Nanobody variants against a bacterial DUF86 protein

The target is a bacterial DUF86 domain-containing protein. The modelled site is mostly helical, with an adjoining loop, and mixes charged and nonpolar side chains.

Target sequence: MPRKEDLIRLGHMLEAARAACEYVGSKTKEDFFKDPQCQDAVLRRIEIVGEAAGKLSVECQTELAYIPWKKIINMRNRLIHAYYDINLETVWSTVKDDLPPLIGFLEEVFEKAKY

Starting nanobody (VHH): QVQLVESGGGLVQAGGSLRLSCAASGRTSSIYIVAWFRRAPGKEREFVAAINWSAGRTYYTDSVKGRFTISRDHAKNTVSLQMNSLRPEDTAVYYCAALDQDDDSGFGFDSWGQGTRVTVSA

All structures and binding outcomes here are computer predictions, not measurements. Numbering is sequential along each chain and follows no antibody scheme.

Design 1. The mutation is L to Y at position 99, in CDR3, where the starting nanobody has no reliable pose to show contacts. The predicted gain is large, and this becomes the running best. Y99 packs against target P68 and K71 and hydrogen-bonds to target D98. A ring with a polar tip probably anchors the loop by doing both jobs.

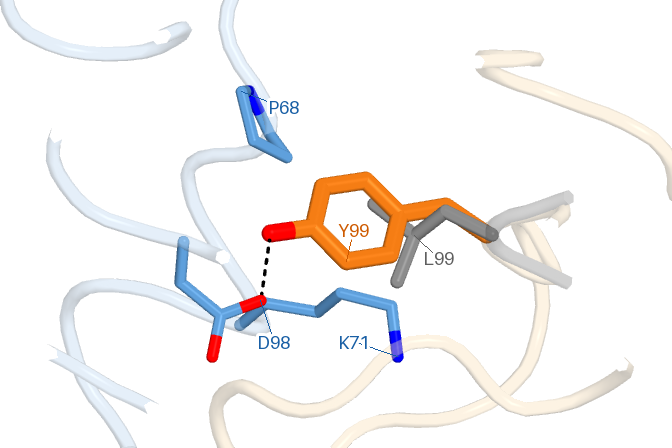
L to Y at position 99, with the old side chain gray, the new one orange and target P68, K71 and D98 blue. Each close-up shows one of several predicted models, with close polar atoms joined by dashes; a bond that most other predictions lack is treated as absent in the text.

Design 2. G to P at position 106 replaces a CDR3 glycine that grazes target K71, N74, M75 and R78. A predicted loss follows. Proline only brushes K71, binder D103 loses its salt bridge to that lysine, and binder F107 loses packing on target I72 and its backbone hydrogen bond to R78. Proline may restrict the loop's shape.

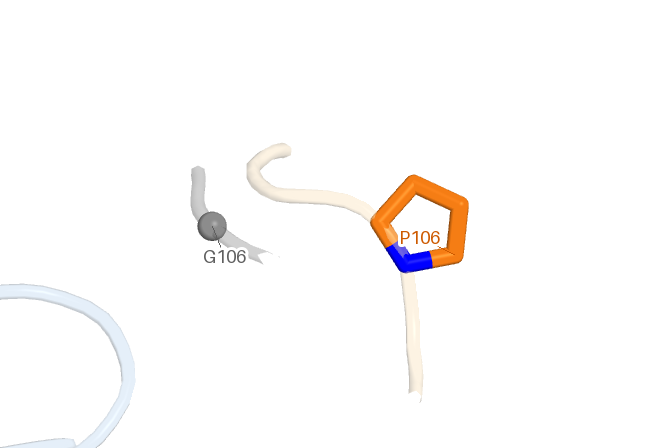
G to P at position 106, with the old binder laid onto the new pose.

Design 3. The same lightly contacting glycine changes, G to F at position 106. This gives a predicted loss. The ring lies against target M75, R78 and T90, but the binder's D103 salt bridge and F107 backbone bond disappear, suggesting that the bulk displaces its neighbours.

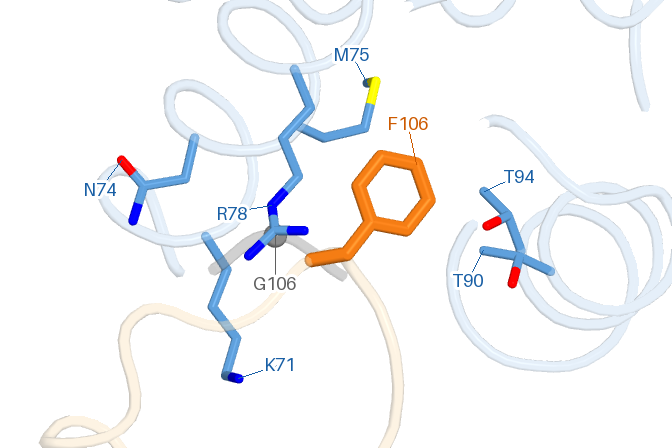
G to F at position 106, near target M75, R78 and T90.

Design 4. G to P at position 106 is paired with G to H at position 108, whose backbone hydrogen-bonds to target D98. Predicted binding is essentially unchanged, and the running best stays. P106 rests on target R78, H108 bonds to D98, and the backbones of binder D100 and D102 reach target K71. Comparison with design 2 suggests that histidine offsets the cost of proline.

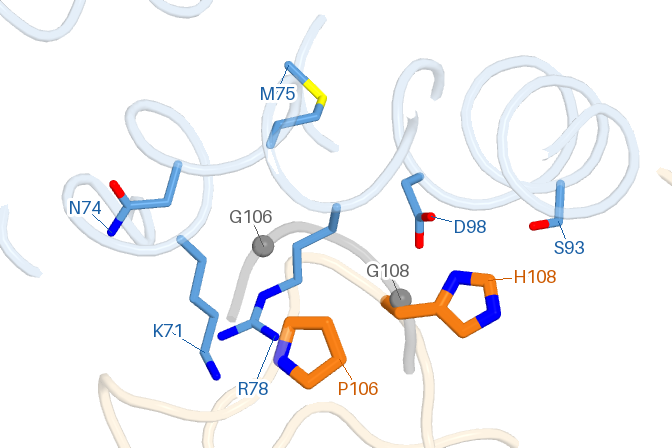
G to P at position 106 and G to H at position 108, near target K71, R78 and D98.

Design 5. The mutations are Y to W at position 32 (CDR1) and A to L at position 55 (CDR2). Y32 bonds to the backbone of target A65 and I67 and packs along Y66 to P68, while A55 grazes Y66. The pair brings a large predicted loss. W32 bonds to the Y66 backbone instead, L55 leans on Y66, and three polar CDR3 contacts vanish. Extra bulk against this target loop may shift the whole binder.

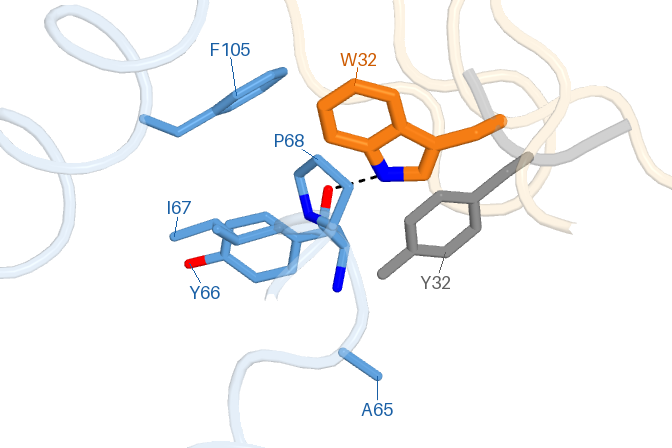
Y to W at position 32, beside target A65, Y66, I67 and P68.

Design 6. S to P at position 105 alters a CDR3 serine in faint contact with target N74 and R78. The prediction is a loss. Proline packs against N74, but the binder's D103 salt bridge and F107 backbone bond go, plausibly because the loop stiffens unfavourably.

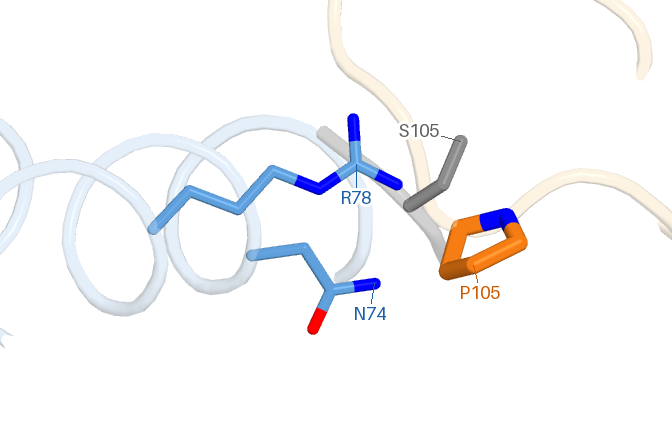
S to P at position 105, with target N74 and R78.

Design 7. R to W at position 57 (CDR2) accompanies G to H at position 108. R57 lies on target Y66 and forms a salt bridge with E108, close to the like-charged K112; binder G108 bonds to target D98. Together they produce a predicted loss. W57 covers target F105, E108 and K112, while H108 contacts target R78 and D98. The added packing may not repay the salt bridges lost from binder positions 57 and 103.

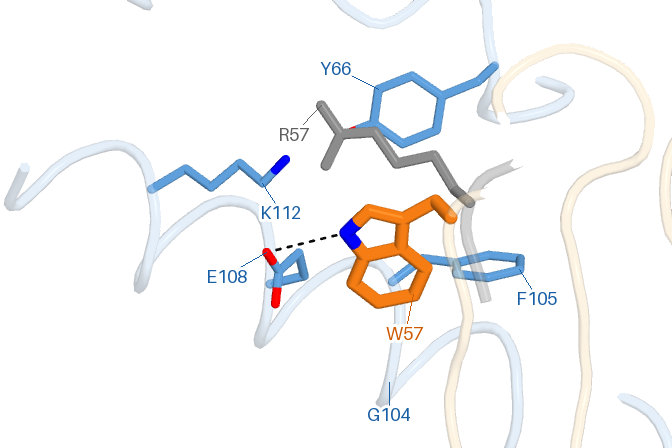
R to W at position 57, among target Y66, F105, E108 and K112.

Design 8. Y to I at position 99 replaces the tyrosine contacting target P68, K71 and D98. The predicted loss is large. No dependable pose remains, probably because isoleucine, like leucine, offers neither ring nor hydroxyl.

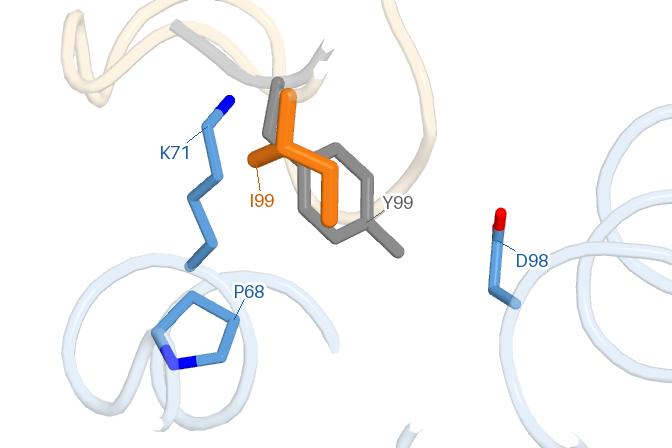
Y to I at position 99, with target P68, K71 and D98.

Design 9. N to L at position 52 changes a CDR2 residue that packs against target Y66 and bonds to its backbone. The result is a predicted loss. Leucine touches target Y66 and F105 but cannot make that hydrogen bond, which seems to matter more than added nonpolar contact.

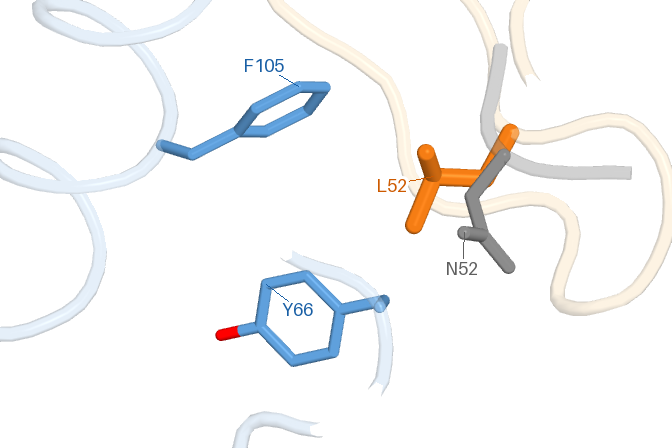
N to L at position 52, beside target Y66 and F105.

Design 10. This combines D to N at position 104 with F to D at position 107. D104 contacts target K70 and N74; F107 sits against target I72, M75, T94, D98 and L102. A loss is predicted. N104 merely grazes K70, and D107 only skims target R78 and T90. A carboxylate likely suits the largely nonpolar patch poorly, though either mutation could contribute.

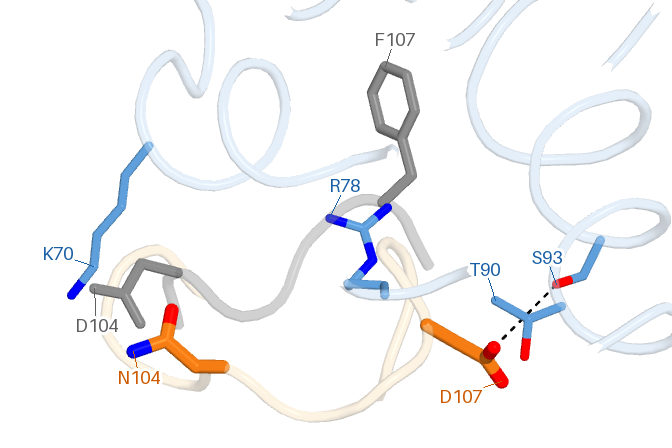
F to D at position 107 and D to N at position 104, near target K70, R78 and T90, with the old binder laid onto the new pose.

Design 11. S to G at position 105 and G to P at position 106 change two residues that lightly touch target N74 and R78. The outcome is a predicted loss. G105 makes no lasting contact, and the same interactions disappear as in design 2. A flexible neighbour apparently cannot compensate for proline.

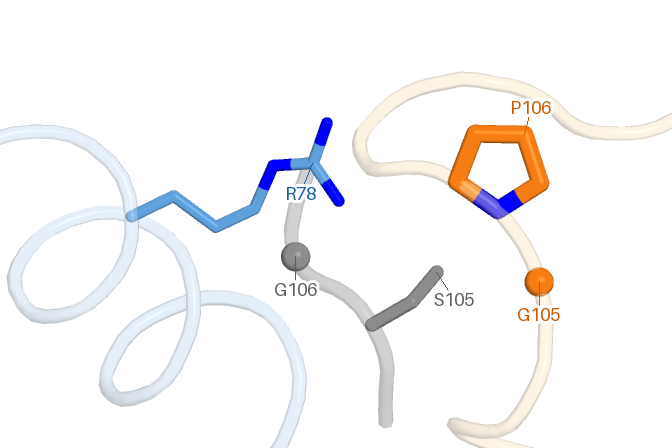
S to G at position 105 and G to P at position 106, near target R78, with the old binder laid onto the new pose.

Design 12. D to Y at position 100 joins D to I at position 104. D100 brushes target K71, while D104 packs against K70 and bonds through its backbone to N74. These yield a predicted loss. Y100 still hardly reaches K71, I104 has no stable contact, and binder F107 loses some packing. The aspartates may help position CDR3 beside the target's lysines.

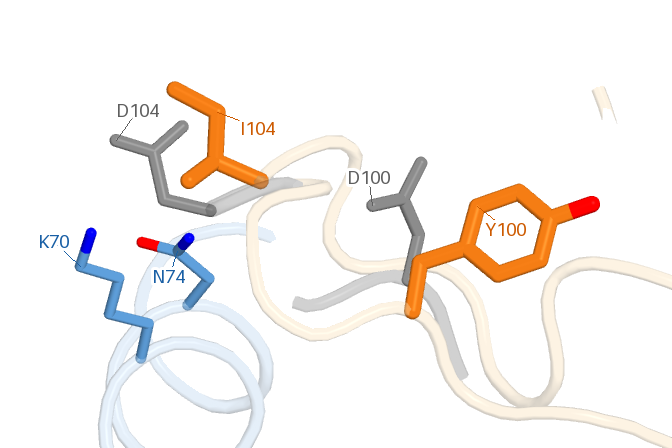
D to I at position 104 and D to Y at position 100, with target K70 and N74.

Design 13. Y to E at position 99 exchanges the ring lying on target P68 and K71 for an acid. A large predicted loss results. The binder has no settled pose; glutamate probably packs less well and is repelled by target D98.

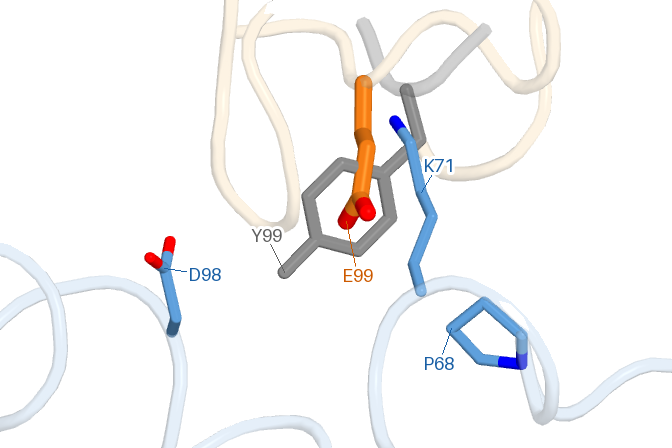
Y to E at position 99, with target P68, K71 and D98.

Design 14. Y to R at position 99 and D to M at position 103 replace two partners of target K71, one packing and one forming a salt bridge. The predicted loss is large. No reliable pose emerges. Losing tyrosine could suffice, although the two effects cannot be separated.

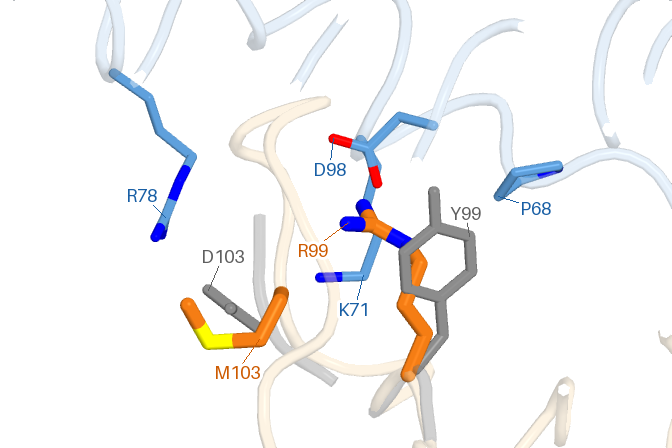
Y to R at position 99 and D to M at position 103, laid onto the earlier pose near target P68, K71, R78 and D98.

Design 15. F to L at position 107 comes with G to H at position 108. F107 occupies the patch around target I72 and M75, and G108 bonds to target D98. There is a predicted gain, and both mutations join Y99 in the running best. L107 packs against target K71, I72, M75 and D98 and forms a backbone-to-backbone hydrogen bond with K71. H108 makes only light contact, while binder F109 gains packing on target D98 and P101. The loop may seat better, but neither mutation earns the credit alone.

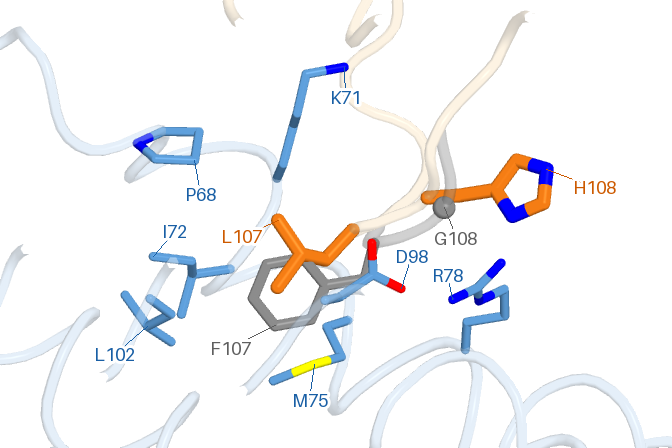
F to L at position 107 and G to H at position 108, among target K71, I72, M75, R78 and D98.

Design 16. F to Y at position 109 adds a hydroxyl to a CDR3 ring resting on target D97, D98 and P101. It causes a large predicted loss. Y109 keeps both aspartate contacts but leaves P101, suggesting that the hydroxyl is hard to accommodate.

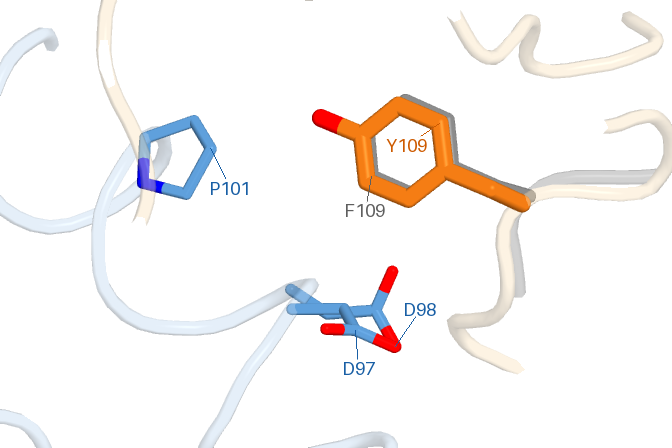
F to Y at position 109, with target D97, D98 and P101.

Design 17. The mutations are Y to F at position 99 and D to N at position 104, where the old residues hydrogen-bond to target D98 and N74 respectively. A large loss is predicted. F99 only skims target P68 and D98, and N104 has no persistent contact. The missing hydroxyl is a plausible cause, though N104 may share responsibility.

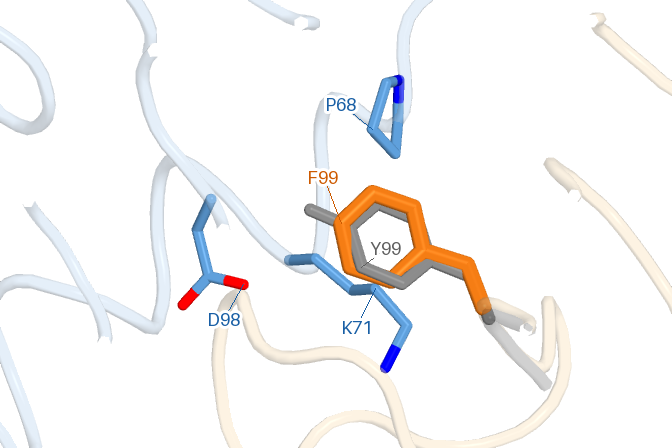
Y to F at position 99, with target P68, K71 and D98.

Design 18. R to E at position 57 is combined with Y to V at position 99. R57 pairs with target E108, and Y99 contacts target P68, K71 and D98. This design shows a predicted loss. E57 forms a salt bridge with target K112 but sits near the like-charged E108, and V99 retains only K71. The charge reversal seems to trade one repulsion for another, and the contacts do not explain why this loss is milder than with other replacements of Y99.

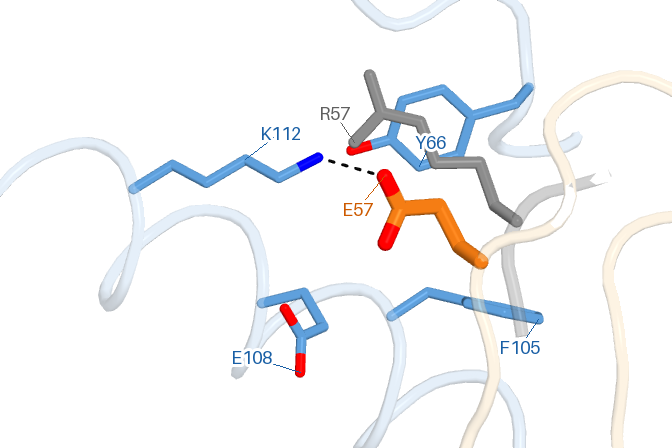
R to E at position 57, among target Y66, F105, E108 and K112.

Design 19. S to L at position 105 accompanies F to K at position 109. S105 grazes target N74 and R78, while F109 lies on target D97, D98 and P101. The prediction is a large loss. No trustworthy pose remains, perhaps because lysine cannot replace the ring's packing despite the nearby acids; the leucine's share is unknown.

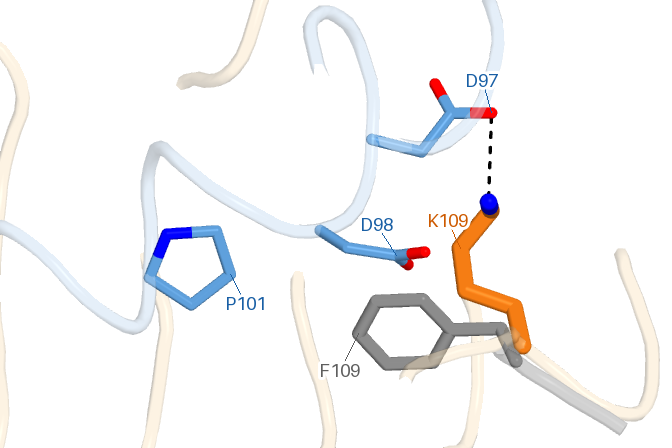
F to K at position 109, with target D97, D98 and P101.

The overall best is design 15, carrying Y99, L107 and H108. It shows a large predicted gain over the start, with a moderately confident interface.

Final sequence: QVQLVESGGGLVQAGGSLRLSCAASGRTSSIYIVAWFRRAPGKEREFVAAINWSAGRTYYTDSVKGRFTISRDHAKNTVSLQMNSLRPEDTAVYYCAAYDQDDDSGLHFDSWGQGTRVTVSA

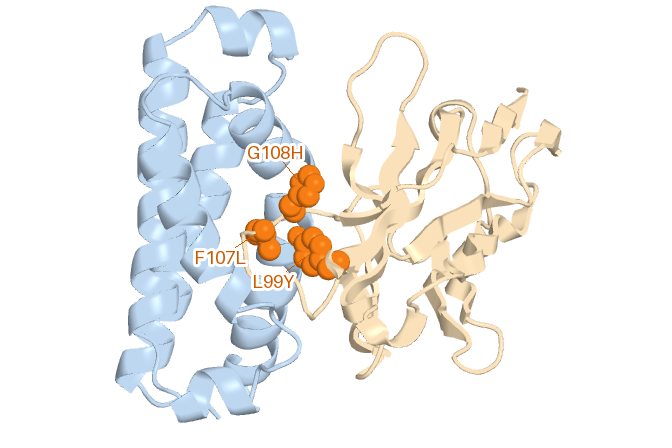
The final complex, with the target pale blue, the binder pale orange and side chains that differ from the start as orange spheres.

The predictions favour an interface centred on CDR3: tyrosine at 99 to span target P68, K71 and D98, leucine at 107 against target I72 and M75 together with histidine at 108, and phenylalanine at 109 against target P101. Binder D104 and D110 sit by target K70 and K71. Elsewhere, they favour keeping binder Y32 and N52 to hydrogen-bond to the target loop's backbone, and R57 opposite target E108. The binder's framework adds F37, R45 and W112 around target D97, though these are not varied. The predictions discourage replacing Y99, adding polarity at 109, and placing proline at 105 or proline or phenylalanine alone at 106. Paired mutations also argue against an acid at 107 and against exchanging polar contacts for nonpolar bulk.